# Designing an antibody Fv against a RelE/ParE family toxin

The target was a type II toxin-antitoxin system RelE/ParE family toxin from Bacillota, possibly one domain of it: MKSKSSKDARIQYNQILFYIDLLAKNGTNLPVNITKHLEEDIWELRPGNNRVFYFYYDESQYVLLHHFRKKSQKTPNREIARAKAERDDYIRQKEAEQ

The starting binder was an antibody Fv: VH: EVQLVQSGAEVKKPGASVKVSCKASGYTFTNYAIYWVRQAPGQGLEWIGEIKPQNGETNFNEKFKSRATLTVDTSTSTAYLELSSLRSEDTAVYYCARQSYRSYWGQGTLVTVSS VL: DIQMTQSPSSLSASVGDRVTITCKASQNIGNDLAWFQQKPGKAPKGLIYSATLLQSGVPSRFSGSGSGTDFTLTISSLQPEDFATYYCQQLYSNEKTFGQGTKVEIK

Backbone model:
Amino acid sequence: MKSKSSKDARIQYNQILFYIDLLAKNGTNLPVNITKHLEEDIWELRPGNNRVFYFYYDESQYVLLHHFRKKSQKTPNREIARAKAERDDYIRQKEAEQ
Amino acid sequence: EVQLVQSGAEVKKPGASVKVSCKASGYTFTNYAIYWVRQAPGQGLEWIGEIKPQNGETNFNEKFKSRATLTVDTSTSTAYLELSSLRSEDTAVYYCARQSYRSYWGQGTLVTVSS
Amino acid sequence: DIQMTQSPSSLSASVGDRVTITCKASQNIGNDLAWFQQKPGKAPKGLIYSATLLQSGVPSRFSGSGSGTDFTLTISSLQPEDFATYYCQQLYSNEKTFGQGTKVEIK
């Protein structure tokens, strides 16, 4: 029981890391089952049943925002709205440092 | 340098179709949606629809959904708007734009529909 | 779809005036609102995204405020290059509608 739960968490963690590495190496030139454009500049990585939101900043880097475990085929609008808020916070902070 | 360069002006008769091109450069074309906006003479901006170049998914203003077709050619980094069954009220400047926290717009394409 | 109503439709102002333009959404759109400037014969130019955040290179005399349904674009001290038409756009729904525009003219 405990080892199955810990093993499942480790498998999900490793899947997330692997998809992050694919994004770093290939950009968005990946199949839709790996990454998908959602709206505006918000994207998702799709490791198993997890979703990792990101956007492309300053034509130079992919910025990871947050992740969640989906319960349905459609990404909830609340998660997309949260991703947009996190992107905005990142951009505001980056432009203040300059 | 991000640029969106549109095809030249068109003159069409009612009932015809028009296809406007929008060639992107200076960025990774598949990273951003392209949206289309029109502006009739002396009028405001009217959103037509958008396309995601990664997978071809589209969203439309309901007003245009039955007559507008959006496509992309990722090999040439070009987006297309096709509008069919043209009417005189479709006379407008048509713009493409890149949808992101930084907006970039094409120069516009005048489409004139007259008998 | 979401209707966006700008006020006023036009206004006359002098260089140095404080100008305020409002945009009202027919339903709550959170912060998913952008502001654009358009001069005659030119494509629109982005000013504000996410209701309050300046686009890169936009002068600090421009500011955006509001959330939910009521939004404001303010020009703190109008300059000669600011005479233009201004549009809001909601980005909350799949149909990303514009307001009808506000023309700012020389008094």

The site covered three neighbouring parts of the target. One ran from T28 to W43 through loops and strands, presenting H37 and the acidic pair E40 and D41. Another, from Y56 to Y62, mixed tyrosines with the acids D58 and E59. The third was a helical face carrying K84, R87, D88, I91, R92 and E95.

All structures and effects on binding described here are a prediction model's estimates, presumably sensible but never measured. Each variant was built on the best design so far, called the template, and compared with it. Residues are numbered sequentially along each chain, not by an antibody scheme.

Variant 1. Heavy-chain S100R/R102K, in CDR-H3, was predicted to be strongly deleterious. In the template, heavy-chain S100 lay against target D41 and heavy-chain R102 formed a salt bridge with target D58. The variant could not be placed reliably on the target, so there were no new contacts to read. Arginine may have been too bulky for the serine's place, or lysine a poor replacement for arginine's broad charged group. The template was unchanged.

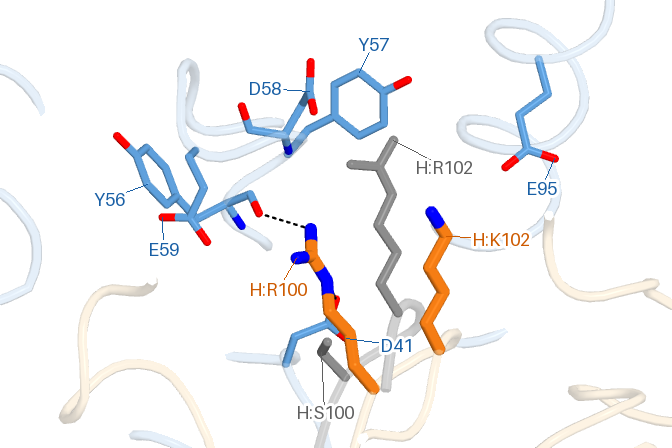
Heavy-chain S100R/R102K, with old side chains in gray, new ones in orange, and target D41, Y56, Y57, D58, E59 and E95 in blue. Here and below, any dashes link polar atoms that lie close in one sampled model; the text counts only contacts that most of the models share.

Variant 2. Heavy-chain Y32K, in CDR-H1, was predicted to be neutral. The tyrosine had touched target D41, Y56 and E59 and hydrogen-bonded to E59. Lysine gave up E59 but made a salt bridge with D41 and a hydrogen bond to the Y56 backbone. Elsewhere, a few contacts appeared while CDR-H2 lost two polar links. The gains and losses apparently cancelled, and tyrosine stayed.

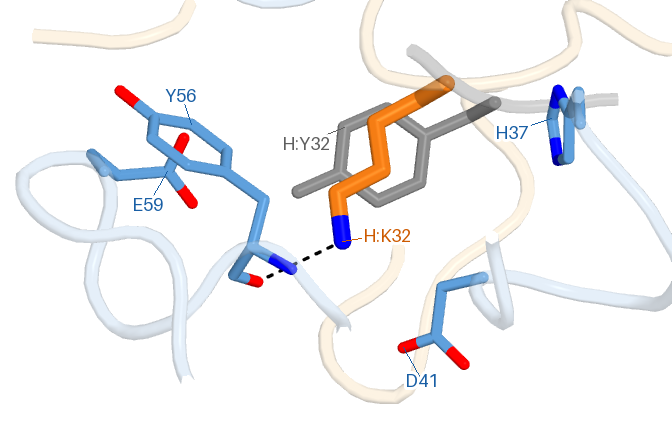
Heavy-chain Y32K with target H37, D41, Y56 and E59.

Variant 3. Heavy-chain A33P with light-chain L91F outperformed the template in silico. The alanine in CDR-H1 and the leucine in CDR-L3 had only grazed the target. Proline now rested against target H37 and E40, and phenylalanine also met E40. Hydrogen bonds appeared from light-chain Y49 to target E40, light-chain T52 to target R92, and heavy-chain T30 to target T28, although heavy-chain E57 lost its salt bridge with target K36. Snugger packing around E40 is a plausible reason, but neither substitution can be credited alone. Both were carried forward.

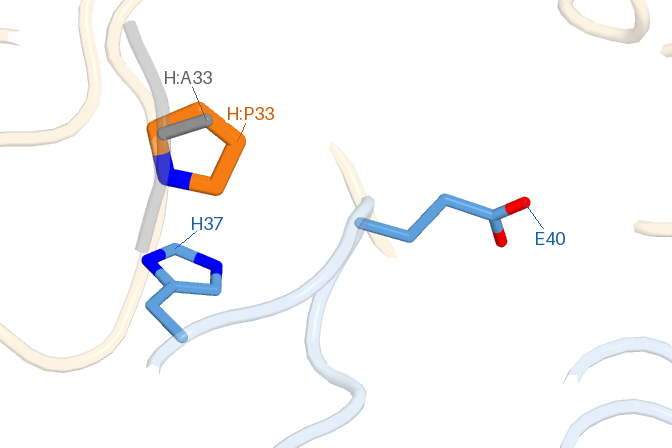
Heavy-chain A33P with target H37 and E40.

Variant 4. Light-chain T52D, in CDR-L2, was level with the template by the score. The threonine's hydrogen bond to target R92 became a salt bridge. Pairing charges costs both partners some of their contact with water, which may explain why aspartate offered no advantage. It was not kept.

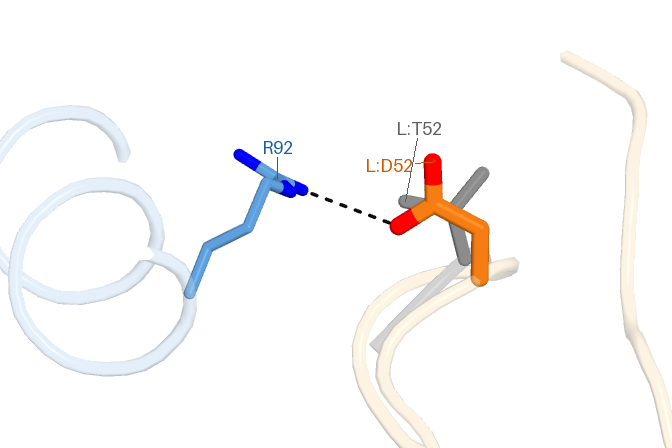
Light-chain T52D beside target R92.

Variant 5. Light-chain F91Y was a predicted loss. The ring still lay against target E40, but light-chain Y49 and T52 lost their hydrogen bonds to target E40 and R92. Tyrosine adds only a hydroxyl, which may have fitted poorly enough to shift its neighbours. Phenylalanine remained.

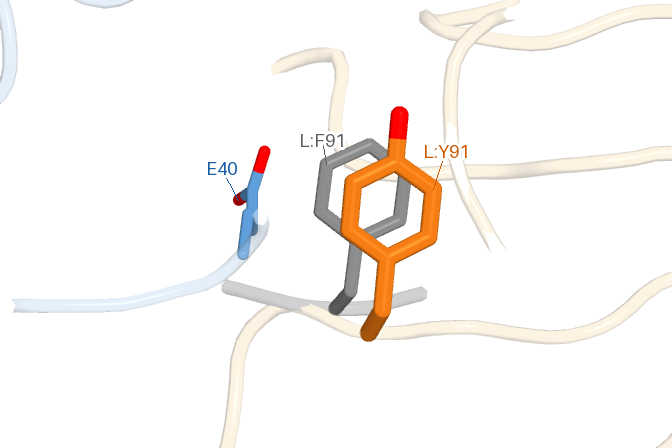
Light-chain F91Y beside target E40.

Variant 6. Heavy-chain N31M/Y101M made little predicted difference. At position 31, methionine exchanged a hydrogen bond to target T28 for wider packing across target T28, W43, Y56 and Y62, while keeping its backbone hydrogen bond to W43. At position 101, in CDR-H3, methionine still touched target I91 but lost the tyrosine's contacts with target Y57 and the D58 backbone. One change may have offset the other, or both may have been harmless. Neither was adopted.

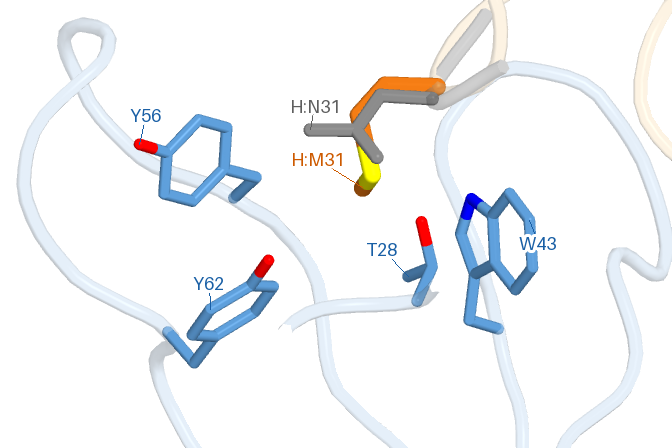
Heavy-chain N31M with target T28, W43, Y56 and Y62.

Variant 7. Light-chain S50G, in CDR-L2, was expected to give a weaker binder. Serine had hydrogen-bonded to D88 on the target's helix, whereas glycine made no lasting contact. The small hydroxyl thus seemed to be doing useful work, and it was retained.

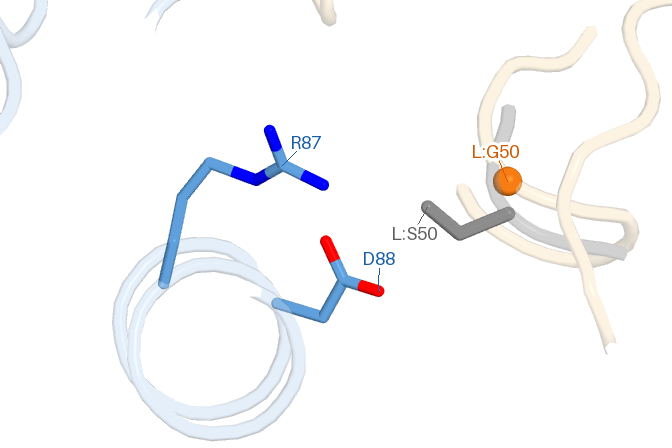
Light-chain S50G with target R87 and D88.

Variant 8. Light-chain S50K underperformed in silico by a wide margin. Lysine replaced the hydrogen bond to target D88 with a salt bridge, but also brought its positive charge close to target R87. Other light-chain contacts with target K84, I91 and R92 were lost. Its length and charge probably unsettled the fit along the helix, so serine stayed again.

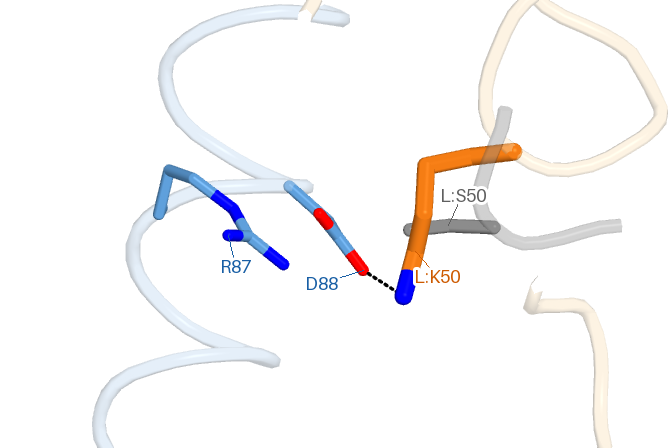
Light-chain S50K with target R87 and D88.

Variant 9. Heavy-chain T30G, in CDR-H1, was predicted to be beneficial. The threonine's hydrogen bond to target T28 disappeared, and glycine only brushed target T28 and W43. Nearby, however, heavy-chain T28 gained backbone and side-chain hydrogen bonds to target E59, which lost its salt bridge with heavy-chain R98. Glycine allows backbone shapes that threonine resists, and may have let the loop settle more comfortably. This became the template.

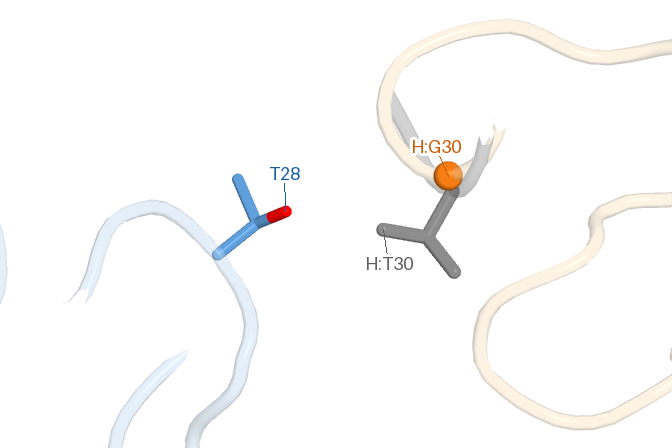
Heavy-chain T30G beside target T28.

Variant 10. Heavy-chain P33A with light-chain F91M was inferior by the score. Both positions traded packing for backbone hydrogen bonds: alanine bonded to the backbone of target E40, and methionine to target K84. These apparently did not make up for the two rings that had rested against E40 and, in the proline's case, target H37. Their separate contributions remained unresolved, and the template kept both rings.

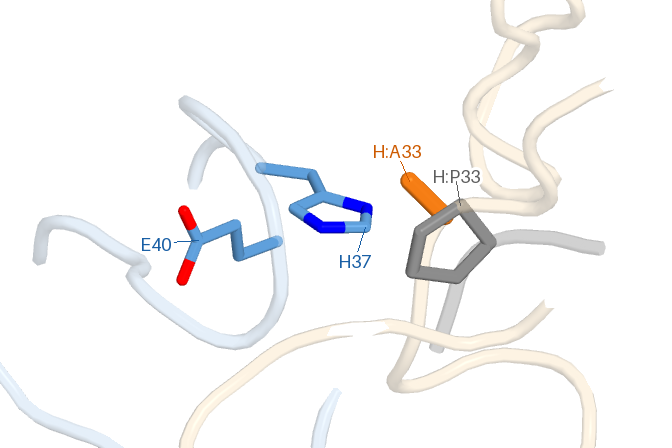
Heavy-chain P33A with target H37 and E40.

Variant 11. Heavy-chain K52Q, in CDR-H2, was predicted to be deleterious. Glutamine preserved the packing against target H37 but lost the lysine's hydrogen bond to the backbone of target L38. CDR-H1 also lost hydrogen bonds to target E59 and Y62. The shorter, uncharged side chain may have been unable to reach that backbone, and lysine was retained.

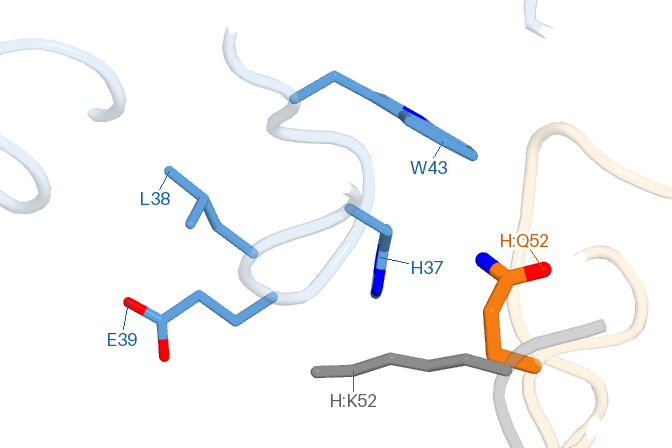
Heavy-chain K52Q with target H37, L38, E39 and W43.

Variant 12. Heavy-chain N55M, also in CDR-H2, was a predicted gain. Asparagine had made no consistent contact, whereas methionine reached V32 in a target loop. Heavy-chain N31 stopped touching target Y56, but the new hydrophobic contact presumably outweighed that. The substitution joined the template.

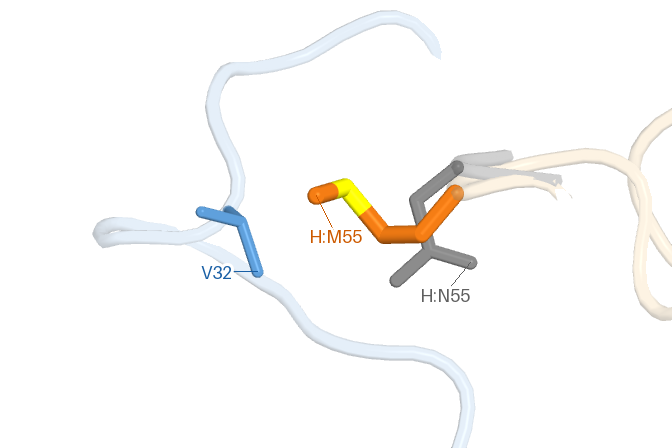
Heavy-chain N55M beside target V32.

Variant 13. Light-chain D32Y/T52D was expected to bind about as well as the template. The aspartate at position 32, in CDR-L1, had formed a salt bridge with target K84 while sitting near the like charge of target E40. Tyrosine removed both the attraction and the repulsion and lay against K84, perhaps an even trade. Position 52 again swapped its hydrogen bond to target R92 for a salt bridge. Neither substitution was kept.

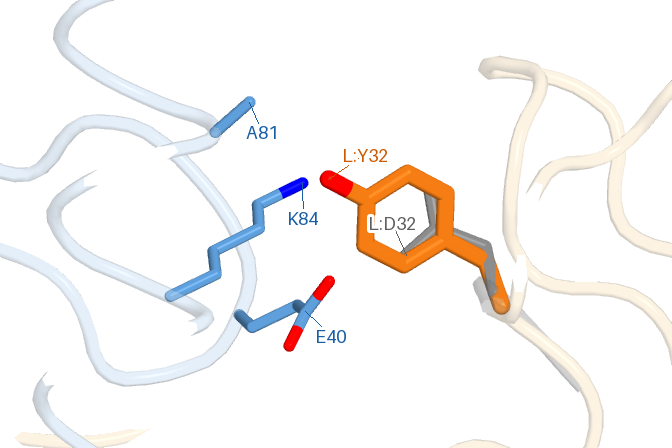
Light-chain D32Y with target E40, A81 and K84.

Variant 14. Light-chain G30V, in CDR-L1, was neutral in silico. Neither glycine nor valine held a contact with the target, so the added hydrophobic group probably had nothing to engage. The template stood.

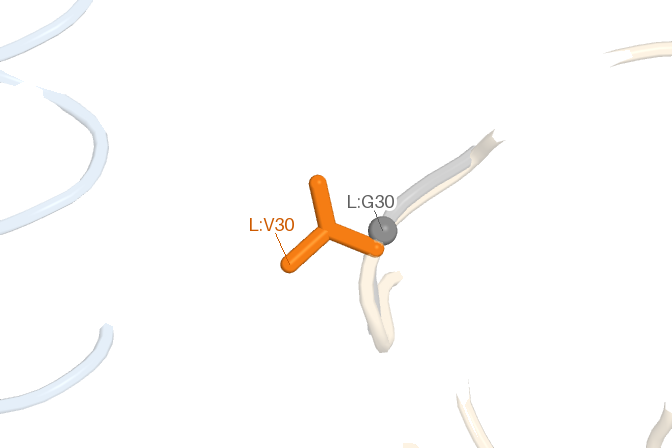
Light-chain G30V, with no target residue near enough to draw.

Variant 15. Heavy-chain N31I/Q54R was expected to be a weaker binder. Isoleucine touched target Y56 but could not make the asparagine's side-chain hydrogen bonds to target T28 and Y62. In CDR-H2, glutamine had bonded to the target backbone at T35 and H37; the longer arginine bonded at T28 and L30 instead. Since methionine at position 31 had been tolerated in an earlier pair, leaving the target strand is a tempting explanation, but no variant isolated it. Both substitutions were dropped.

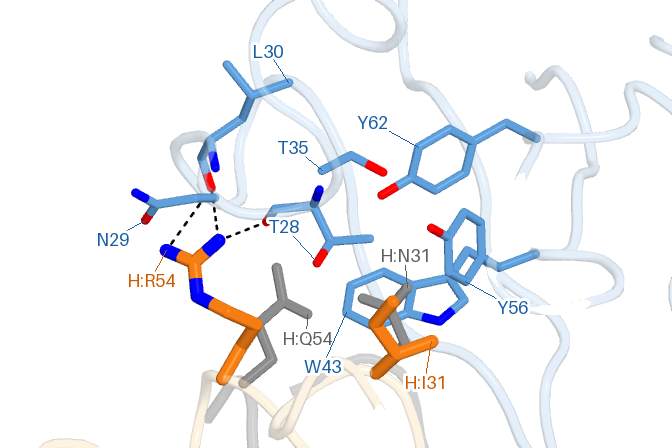
Heavy-chain N31I/Q54R with target T28, N29, L30, T35, W43, Y56 and Y62.

Variant 16. Light-chain T52D, now alone on the updated template, was again predicted to be neutral. A salt bridge once more replaced the hydrogen bond to target R92, suggesting that either kind of polar partner suited this arginine. Threonine stayed.

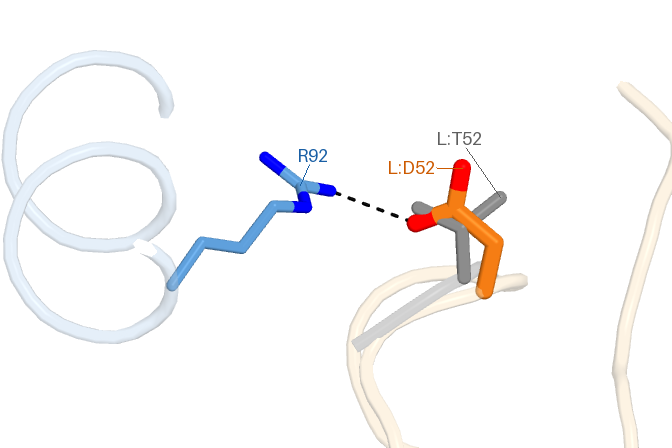
Light-chain T52D beside target R92.

Variant 17. Light-chain N31S, in CDR-L1, brought neither a predicted gain nor a loss. Neither side chain engaged the target consistently, as at the neighbouring position 30, and the substitution was not adopted.

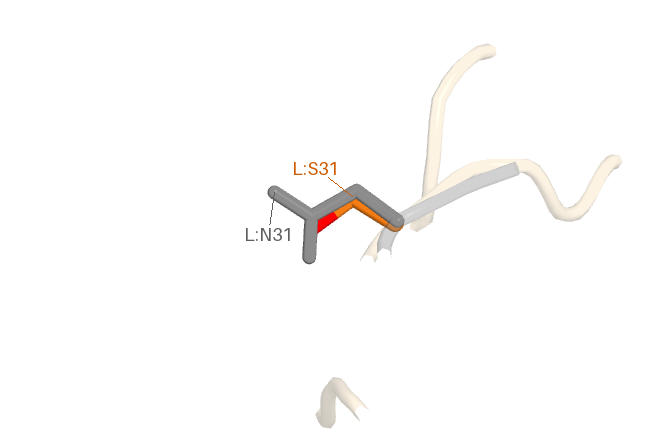
Light-chain N31S, with no target residue near enough to draw.

The best design overall was variant 12, carrying heavy-chain T30G/A33P/N55M and light-chain L91F. It was far superior to the starting design by the score, and its interface was predicted with confidence.

Its sequence was: VH: EVQLVQSGAEVKKPGASVKVSCKASGYTFGNYPIYWVRQAPGQGLEWIGEIKPQMGETNFNEKFKSRATLTVDTSTSTAYLELSSLRSEDTAVYYCARQSYRSYWGQGTLVTVSS VL: DIQMTQSPSSLSASVGDRVTITCKASQNIGNDLAWFQQKPGKAPKGLIYSATLLQSGVPSRFSGSGSGTDFTLTISSLQPEDFATYYCQQFYSNEKTFGQGTKVEIK

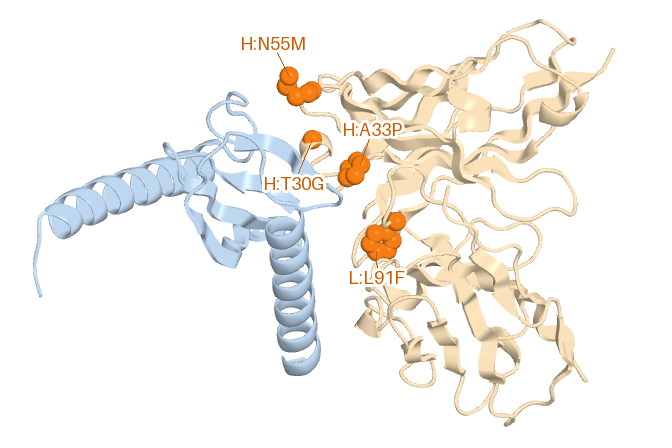
The final complex, with the target in pale blue, the binder in pale orange, and side chains that differ from the start as orange spheres.

For this target, the predictions favored close packing over added charge. Heavy-chain P33 and light-chain F91 were preferred as a pair around target H37 and E40, and a flexible hydrophobic methionine at heavy-chain 55 extended the interface to target V32. Glycine was favored over threonine at heavy-chain 30, possibly because it helped CDR-H1 meet target E59.

They also favored keeping polar side chains of a suitable length: heavy-chain K52 and probably Q54 along the target backbone from T35 to L38, and a small hydrogen-bonding serine at light-chain 50 facing target D88. In the final model, heavy-chain Y101 lay against target Y57 and I91, and heavy-chain R102 bridged to target D58 and E95, though neither was changed alone. There was more freedom at light-chain 30, 31 and 52 and at heavy-chain 32.

The changes to avoid, by these predictions, were lysine or glycine at light-chain 50, an added hydroxyl on light-chain F91, glutamine at heavy-chain 52, and the heavy-chain pairs S100R/R102K and N31I/Q54R. Although the site was rich in charged residues, substitutions that made new salt bridges to target D41, D88 or R92 brought no predicted gain.